We begin with a nanobody that has no settled place on its target: modelling finds no arrangement of the pair that we can trust. The target is a DUF3343 domain-containing protein from Eubacteriales, or possibly one domain of it.

The target sequence: MEYIITFESTSQAVQTERLLTDKGFKVRVMPLPSQINVGCGGCFRLEEQDLEGALRVLSDHQIGGIQVFQKTIVNKRTNYRLYPVNTQEEIEKDEE

The starting nanobody: EVQLVESGGGLVQAGGSLRLSCVASGITLEDSYTAWYRQPPGNERDWVATIGGEDALYADSVKGRFTVSRDNAKNTLYLQMNSLEPEDTATYYCWDYDTDIWGQGTLVTVSS

Predicted complex (target, then binder):
């Protein structure tokens, strides 16, 4: 399952790429799919395994203004569904 | 076997232009996201530009000066670099998202 993280600016996306790759995540700035009409023109593509950890790093570094989309395939078409993110409360409690 | 081979690097004066090529084999660039990165001497690789489908995205430092493009029939990725500055000096790499494969790189040196 693939997820999309959007950013408010390309500068934020680039700085976040460096942060996440420094922590071992495999993310790269990618063009935003045309079906997603929010944020800047750049995004990250993440697999489900990496989403929670990446969001925690973003939260720890006070990186806001993001949205998360879930990539789905419906009738042979790629769709993007807004993925509700409740990261601060859930991430902190899961670690204990 | 998957390979990406960059070429076109060299020495160029500030304000000059250069076009880099990345020829792919073993993968089809049309079906993937591919990118240019650069590594200045003694530094980490920095993102330059990404192309996927017909869309392209650029780092702010190169926007308006660099153009990424792809020739699907030749399975080749291009980077047209105009108005080159000394800070553009780096080894330029092409990279493919799906395979996570990097080329060997091509050195660009921009003299002041």
């Amino acid at each position: 399952m693939e997820y999309i993280i959007t950013f408010e600016s390309t500068s934020q996306a680039v700085q976040t790429e460096r942060l996440l790759t420094d922590k071992g995540f495999k993310v790269r700035v990618m063009p935003l799919p045309s079906q997603i009409n929010v944020g800047c023109g750049g995004c990250f593509r993440l697999e489900e395994q990496d989403l929670e950890g990446a969001l925690r790093v973003l939260s720890d570094h006070q990186i806001g203004g993001i949205q998360v989309f879930q990539k789905t395939i419906v009738n042979k078409r790629t769709n993007y569904r807004l993925y509700p993110v409740n990261t601060q409360e859930e991430i902190e409690k899961d670690e204990e | 076997e998957v390979q990406l081979v960059e070429s076109g690097g060299g020495l160029v004066q500030a304000g000059g232009s250069l076009r880099l090529s990345c020829v792919a084999s073993g993968i089809t660039l049309e079906d993937s996201y591919t990118a240019w990165y650069r590594q200045p001497p003694g530094n980490e690789r920095d993102w330059v530009a990404t192309i996927g489908g017909e869309d392209a995205l650029y780092a702010d430092s190169v926007k308006g000066r660099f153009t990424v493009s792809r020739d699907n029939a030749k399975n080749t990725l291009y980077l047209q670099m105009n108005s080159l500055e000394p800070e553009d000096t780096a080894t330029y790499y092409c990279w493919d998202y799906d395979t996570d494969i990097w080329g060997q790189g091509t050195l660009v040196t921009v003299s002041s």

Every structure here is computed, and every verdict on binding comes from a prediction about the interface, not from a measurement. Residues are numbered sequentially along each chain, without an antibody numbering scheme. All mutations are in the nanobody. Each candidate is made from, and compared with, the best design so far, which we call the template.

## Candidate 1: position 50

Thr50 to Ala, in CDR2, is predicted to bind worse. The side chain loses a hydroxyl and a methyl group, but neither version docks reliably, so we have no contacts to explain the result. The starting design remains the template.

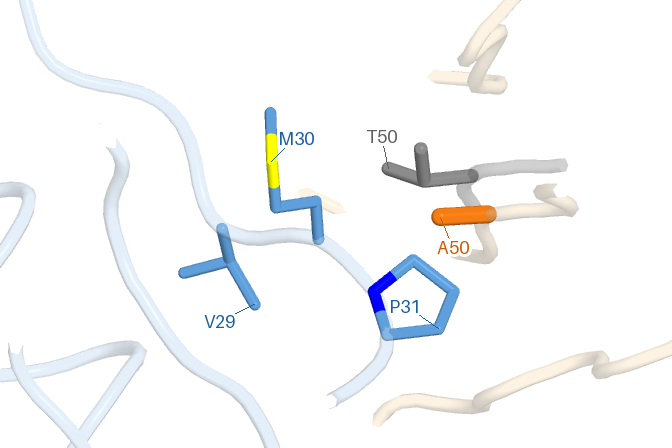
Thr50 to Ala near target Val29, Met30 and Pro31, with the old side chain gray, the new one orange and target residues blue. Only one of the repeated predictions is pictured each time, with dashes for its possible hydrogen bonds; the description keeps to bonds found in a majority of the models.

## Candidate 2: positions 57 and 97

With Leu57 to Tyr in CDR2 and Tyr97 to Phe in CDR3, the modelled interface deteriorates. One position gains a polar aromatic ring and the other loses its hydroxyl. The placement is still uncertain, so we can blame neither, and we drop both.

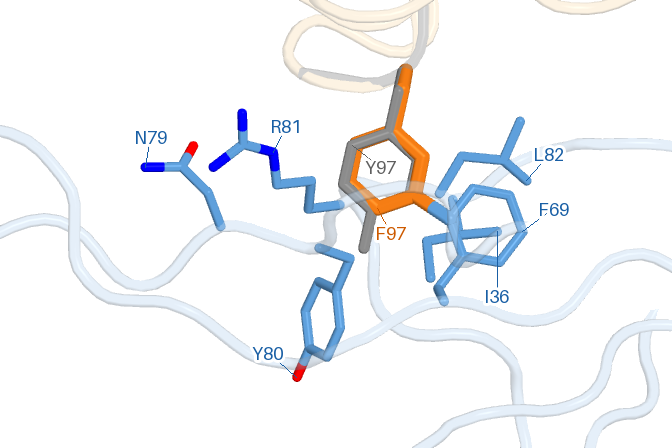
Tyr97 to Phe, with the old binder laid onto the new pose, near target Ile36, Phe69, Tyr80 and Arg81.

## Candidate 3: positions 56 and 57

Ala56 to Thr and Leu57 to Val, neighbours in CDR2, are together predicted to improve binding. We now have a credible pose. Val57 nestles against the target's Val29, Met30, Pro31 and Gly41, while Thr56 only grazes Pro31.

This patch of target loops is largely nonpolar, and a compact, branched valine plausibly fits it better than the longer leucine. The contacts point toward Val57, although the pair cannot be separated. This becomes our template.

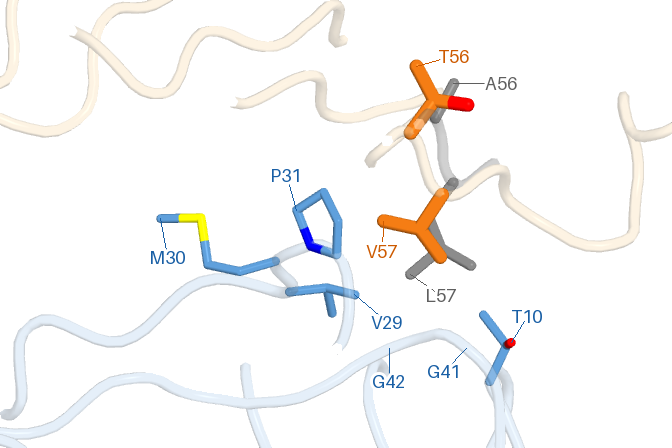
Leu57 to Val and Ala56 to Thr beside target Val29, Met30, Pro31 and Gly41.

## Candidate 4: positions 57 and 58

Val57 to Gly with Tyr58 to Gln is predicted to destabilize the complex severely, and the pose becomes unreliable. Glycine has no side chain to cover the patch that valine occupied, and it makes the backbone more flexible. Tyr58 only brushed the target's Thr10, so losing valine seems the likelier cause, though that is an inference. We keep the template.

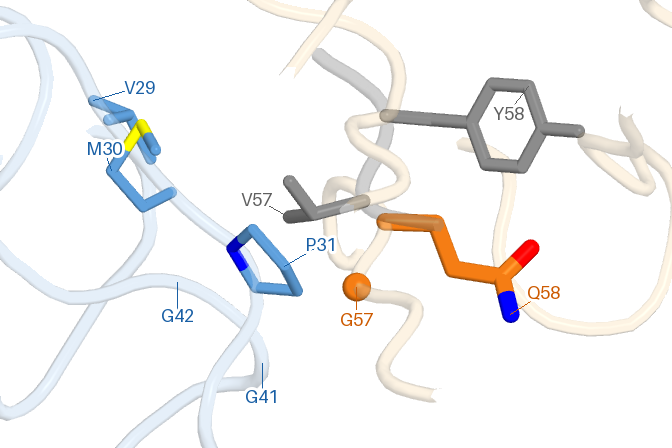
Val57 to Gly and Tyr58 to Gln near target Val29, Met30, Pro31 and Gly41.

## Candidate 5: positions 33, 52 and 100

Here we combine Tyr33 to Met, Gly52 to Lys and Asp100 to Tyr, one in each CDR, and the candidate is predicted to bind far worse. No dependable placement survives. In the template, Tyr33 rests against the target's Met30, Pro31 and Arg45, while Gly52 skims Pro31 and Asp100 skims Lys26. Losing the ring could hurt, as could putting a long, positive lysine near target Arg45. None is carried forward.

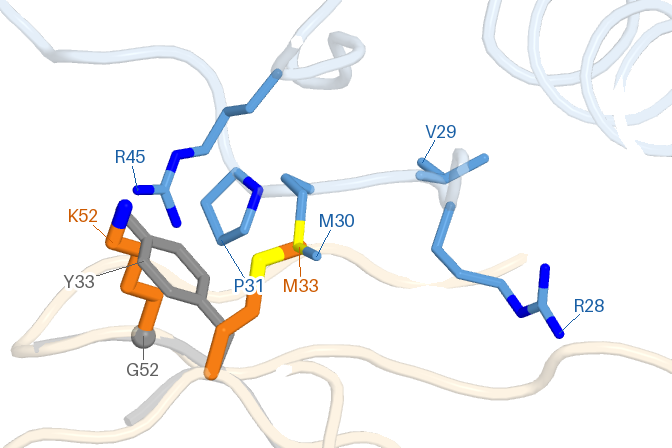
Tyr33 to Met and Gly52 to Lys, laid onto the earlier design's pose, near target Met30, Pro31 and Arg45.

## Candidate 6: position 97

Tyr97 to Met, on its own, makes the modelled interface deteriorate sharply. The tyrosine lies against the target's Met30 and hydrogen bonds through its backbone to target Lys26; with methionine, the docking is uncertain. Methionine offers the same backbone groups, so what is missing is probably the broad, rigid ring. Tyr97 stays.

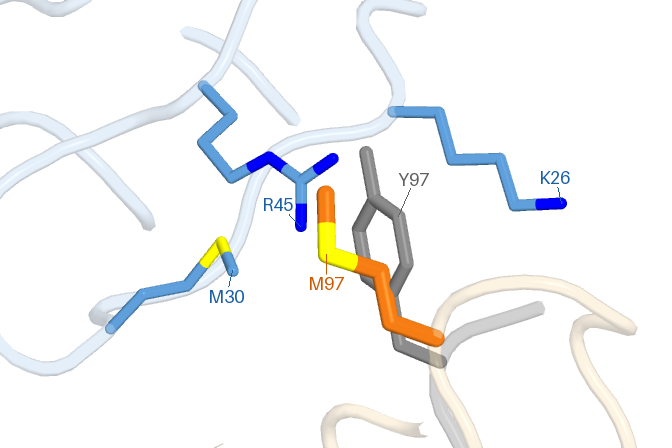
Tyr97 to Met near target Lys26, Met30 and Arg45.

## Candidate 7: position 55

Asp55 to Asn, in CDR2, is predicted to stabilize the complex. The aspartate simply leaned on the target's Pro31. Asparagine hydrogen bonds to the backbone of target Leu32 and to Ser34. Elsewhere, the nanobody's Glu54 gains a hydrogen bond to target Ser34, and its Asp60 to target Ser11.

The two side chains are nearly the same shape, but the amide is neutral and can donate hydrogen bonds as well as accept them. That likely suits a loop with exposed backbone groups. We take this as the template.

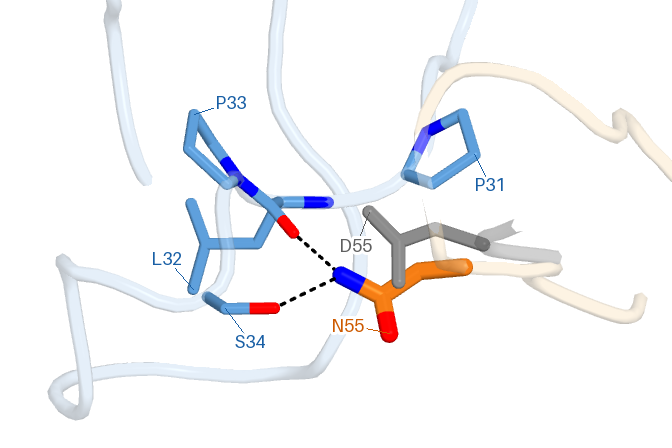
Asp55 to Asn alongside target Pro31, Leu32, Pro33 and Ser34.

## Candidate 8: positions 50, 59 and 97

Thr50 to Ile, Ala59 to Arg and Tyr97 to Met are predicted to impair binding greatly, leaving no trustworthy pose. Thr50 sat against the target's Met30 and Pro31 and hydrogen bonded to the backbone of Val29, which isoleucine's side chain cannot do. Ala59 made only glancing contact with target Thr10. Since Met97 was damaging alone, it may account for the result, and we learn little about the other two. The template stands.

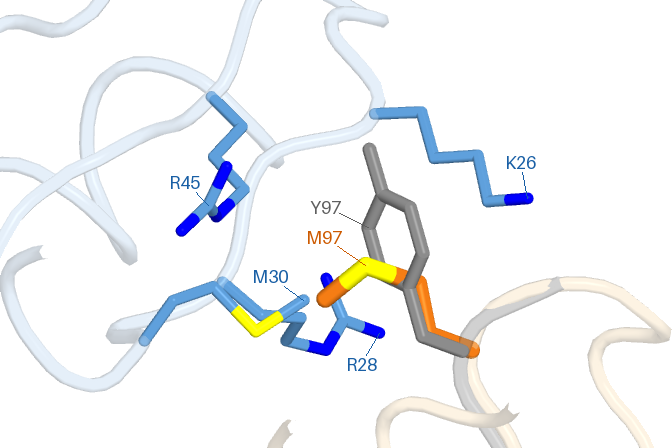
Tyr97 to Met, laid onto the earlier design's pose, near target Lys26, Arg28, Met30 and Arg45.

## Candidate 9: position 33

For Tyr33 to Asp, in CDR1, the prediction is much worse binding. The tyrosine covers the target's Met30, Pro31 and Arg45 and hydrogen bonds to that arginine. An aspartate might pair with the arginine, but here the nanobody finds no stable placement. In this template, the charge apparently cannot make up for the lost ring, and we keep tyrosine.

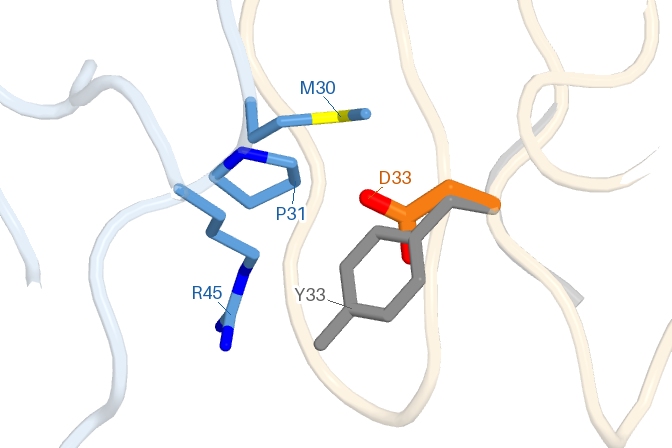
Tyr33 to Asp, laid onto the earlier design's pose, near target Met30, Pro31 and Arg45.

## Candidate 10: position 54

Glu54 to Leu, in CDR2, is predicted to destabilize the complex markedly, and the docking loses its definition. Glutamate was hydrogen bonded to the target's Ser34, which a leucine side chain cannot match. That bond may not be the whole story: this part of CDR2 may simply prefer a polar or acidic residue. The mutation is discarded.

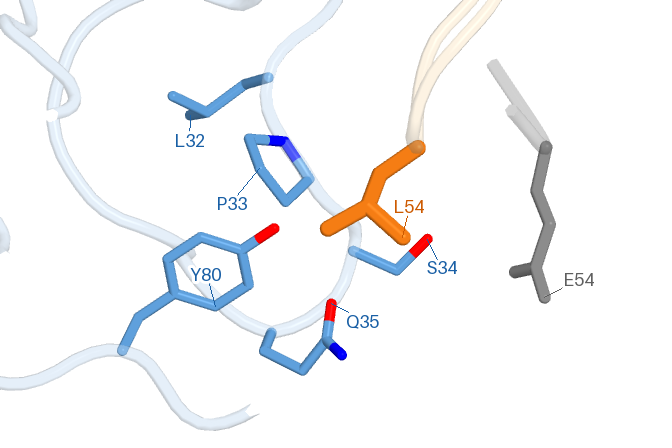
Glu54 to Leu, laid onto the earlier design's pose, near target Pro33, Ser34 and Gln35.

## Candidate 11: positions 33, 50 and 52

With Tyr33 to Asp, Thr50 to Ala and Gly52 to Ser together, the modelled interface improves. Asp33 forms a salt bridge with the target's Arg45 and still touches Met30. Ala50 keeps contact with target Met30 and Pro31, and Ser52 presses on Pro31, which glycine hardly reached.

Notice what happens in the framework. The hydrogen bond from position 50 to the target's Val29 backbone is gone, and the nanobody's Trp47 bonds to that backbone instead. Its Tyr37 now meets target Glu17 and Arg28, while Glu54 and Asp60 lose their hydrogen bonds.

Asp33 and Ala50 were each unfavorable alone on earlier templates. Perhaps shrinking both side chains lets the nanobody settle differently, bringing the aspartate within reach of the arginine. All three mutations enter the template as a set.

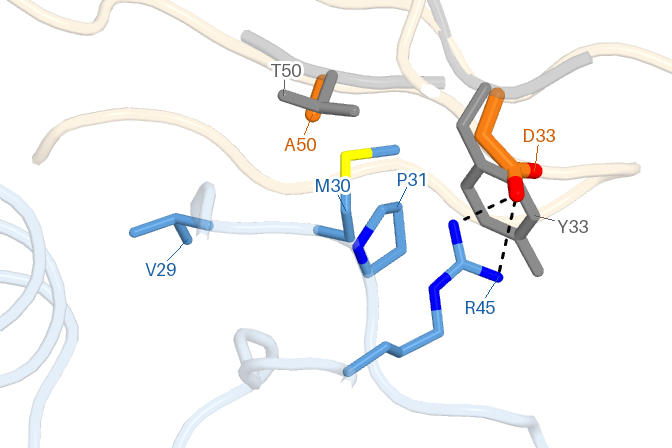
Tyr33 to Asp and Thr50 to Ala facing target Val29, Met30, Pro31 and Arg45.

## Candidate 12: positions 52 and 57

Ser52 to Gly plus Val57 to Ala is predicted to bind much worse. Gly52 is left with a faint touch on the target's Pro31, and Ala57 keeps Pro31 but no longer reaches Gly41. The nanobody's Asn55, though unchanged, loses its contact with target Pro31 and its bond to the Leu32 backbone. Trimming both side chains seems to loosen CDR2's hold on this loop, so we retain serine and valine.

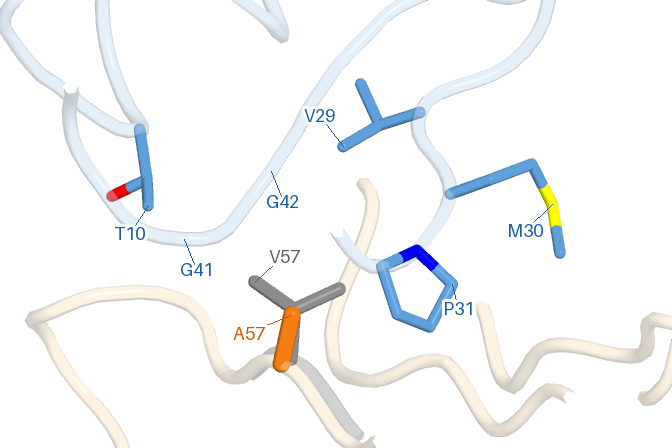
Val57 to Ala near target Val29, Met30, Pro31 and Gly41.

## Candidate 13: positions 29 and 54

Leu29 to Ile in CDR1, with Glu54 to Asp in CDR2, is predicted to bind better. Neither position holds a steady contact with the target, before or after, and the nanobody's Asp100 loses its contact with target Lys26. The contacts do not explain this gain. Both conservative mutations go into the template.

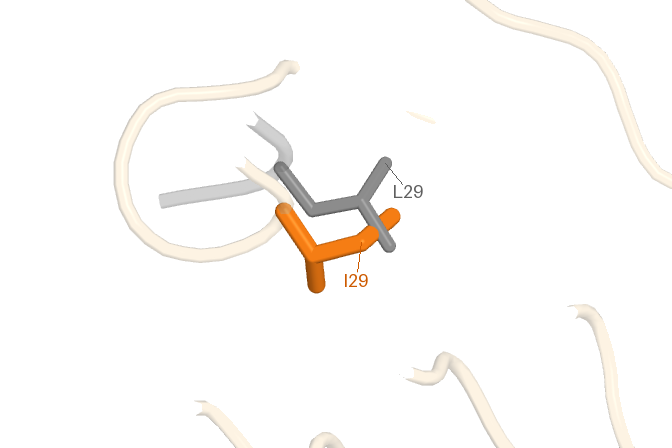
Leu29 to Ile, with no target residue close enough to be drawn.

## Candidate 14: positions 55 and 56

Asn55 to Val and Thr56 to Glu are predicted to impair binding. Valine preserves the contact with the target's Pro31 but gives up the hydrogen bonds to the Leu32 backbone and Ser34. Position 56 merely brushes Pro31 either way. The lost bonds are the likelier explanation, in keeping with what we saw when asparagine arrived. We leave the template alone.

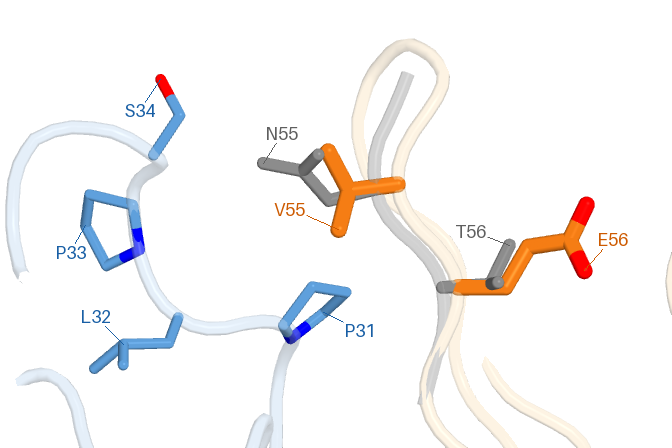
Asn55 to Val and Thr56 to Glu beside target Pro31, Leu32, Pro33 and Ser34.

## Candidate 15: position 99

Thr99 to Ser, in CDR3, leaves predicted binding about the same. Neither residue makes lasting contact with the target, so removing a methyl group plausibly matters little. The template keeps threonine.

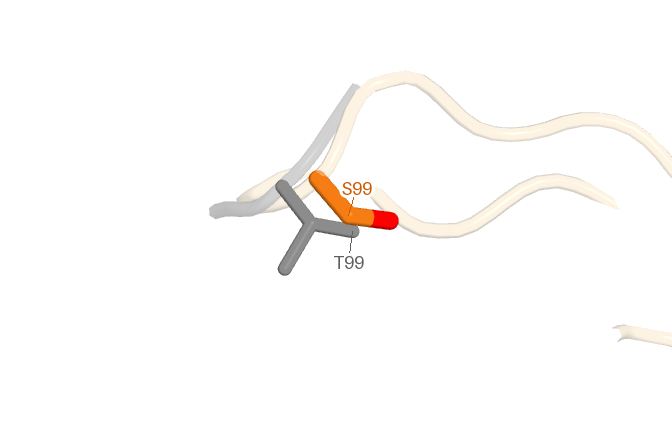
Thr99 to Ser, with no target residue near enough to show.

## Candidate 16: positions 52, 55 and 56

Under Ser52 to Gly, Asn55 to Ser and Thr56 to Pro, the modelled interface deteriorates badly, and we can no longer place the nanobody reliably. In the current template, Ser52 touches the target's Pro31 and hydrogen bonds to Arg45, and glycine removes the side chain responsible. Serine at 55 may be too short for asparagine's bonds to target Leu32 and Ser34, while proline constrains the backbone. Any of these could contribute, and none is kept.

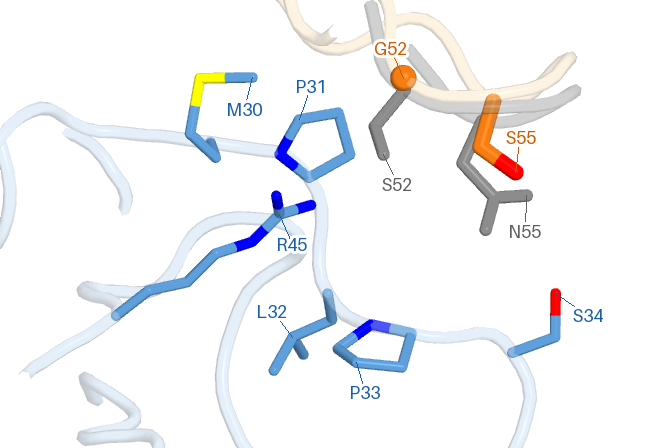
Asn55 to Ser and Ser52 to Gly, laid onto the earlier design's pose, near target Pro31, Leu32, Ser34 and Arg45.

## Candidate 17: positions 34, 57 and 97

Thr34 to Ser, Val57 to Pro and Tyr97 to Pro are predicted to destabilize the complex greatly. Again the pose is uncertain. Thr34 only grazed the target's Met30, but the other positions were well engaged: Val57 against target Pro31 and Gly41, and Tyr97 against Met30 and Arg45, with a hydrogen bond to the arginine's backbone. The prolines are the natural suspects, since they replace those side chains and may distort the backbone. The template is unchanged.

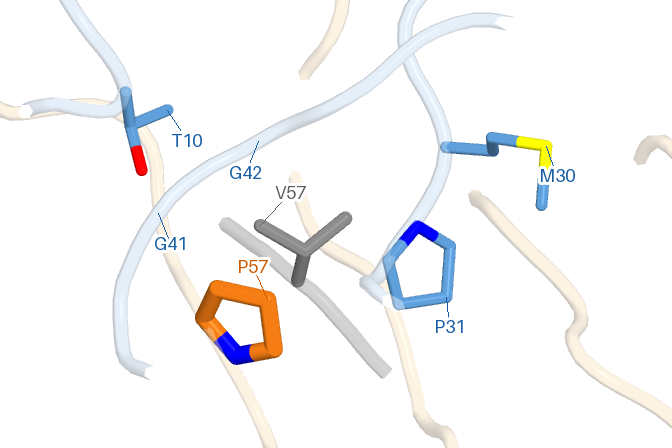
Val57 to Pro near target Thr10, Pro31, Gly41 and Gly42.

## Candidate 18: positions 50 and 57

Ala50 to Thr and Val57 to Leu restore the starting residues, and the result is predicted to bind far worse. Thr50 regains its hydrogen bond to the target's Val29 backbone, while the nanobody's Trp47 loses its own. Leu57 still touches target Pro31, but now meets Thr10 instead of Gly41. The larger side chains may push the nanobody out of its close fit, so a regained hydrogen bond need not be a net gain. We stay with alanine and valine.

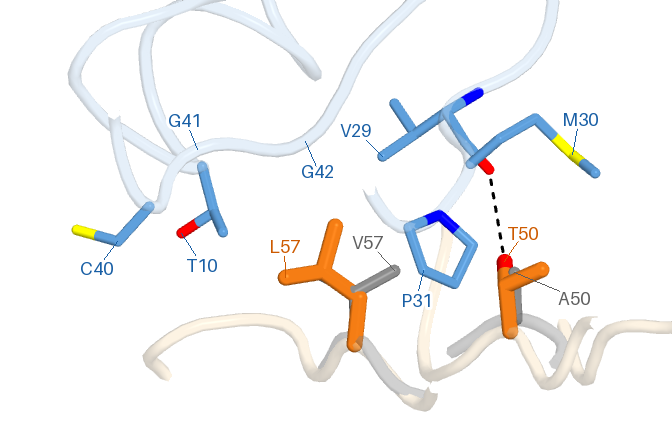
Val57 to Leu and Ala50 to Thr near target Thr10, Val29, Met30, Pro31 and Gly41.

## Candidate 19: position 33

Asp33 to Tyr is predicted to impair binding severely. Tyrosine touches the target's Met30 and Arg45, but the salt bridge to that arginine becomes a hydrogen bond. Although the nanobody's Asp60 gains a bond to target Thr10, Tyr37 loses target Arg28, Trp47 loses its bond to Val29, and Ala50 loses Met30.

Compare candidate 9, where the opposite mutation was just as unwelcome. The preferred residue evidently depends on its surroundings: with Ala50 and Ser52 in place, the ring seems to obstruct the fit. Asp33 stays.

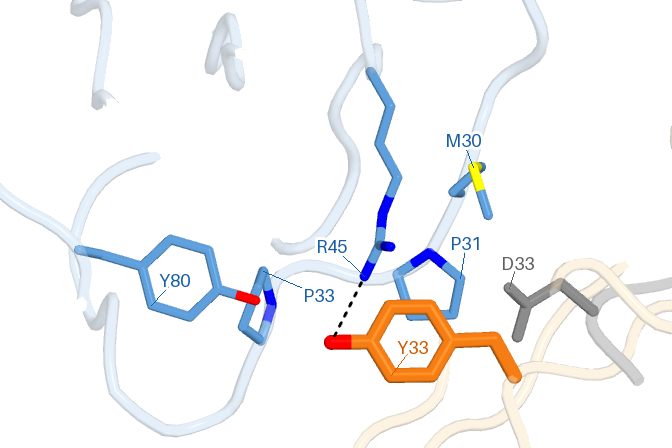
Asp33 to Tyr near target Met30, Pro31 and Arg45.

## What this target wants

The best design overall is candidate 13, which has a confidently modelled interface and is predicted to bind far better than the start. It carries Leu29 to Ile, Tyr33 to Asp, Thr50 to Ala, Gly52 to Ser, Glu54 to Asp, Asp55 to Asn, Ala56 to Thr and Leu57 to Val.

Its sequence: EVQLVESGGGLVQAGGSLRLSCVASGITIEDSDTAWYRQPPGNERDWVAAISGDNTVYADSVKGRFTVSRDNAKNTLYLQMNSLEPEDTATYYCWDYDTDIWGQGTLVTVSS

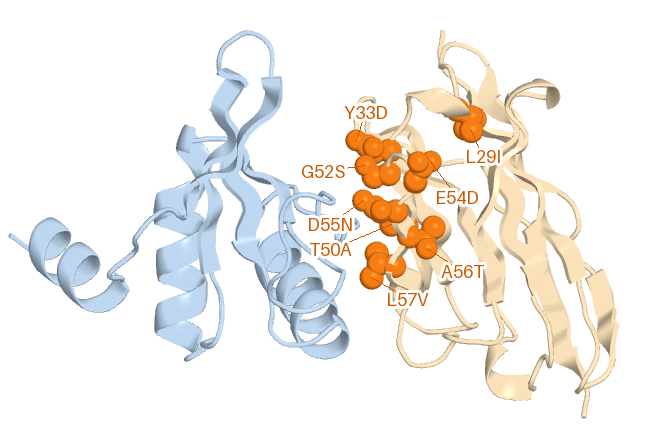
The whole final complex, with the target pale blue, the binder pale orange and the side chains that differ from the start as orange spheres.

The predictions favor a close fit around the target's loop from Val29 to Ser34. On the nanobody, that means a small Ala50 against Met30 and Pro31, a compact, nonpolar Val57 against Pro31 and Gly41, and a neutral Asn55 amide bonding to Leu32 and Ser34. The target's Arg45 is met by an acidic Asp33, the hydroxyl of Ser52 and the aromatic Tyr97, which also covers Met30. Positions 33, 50 and 52 are best treated as a set.

Residues that were never mutated complete the modelled interface. In the framework, Trp47 lies against target Thr10, Val14 and Val29, Tyr37 engages Glu17 and Arg28, and Asp46 forms a salt bridge with Arg18. In CDR3, Trp95 rests on target Arg28.

The predictions disfavor methionine at 97, leucine at 54, aspartate at 55 and, once its neighbours have changed, tyrosine at 33. With less certainty, because the mutations came in groups, they also argue against glycine at 52, anything larger or smaller than valine at 57, and prolines in the contacting loops. What they favor is a set of compact side chains that fit the Met30 and Pro31 patch together, with polar partners for the target's nearby backbone and for its Arg45.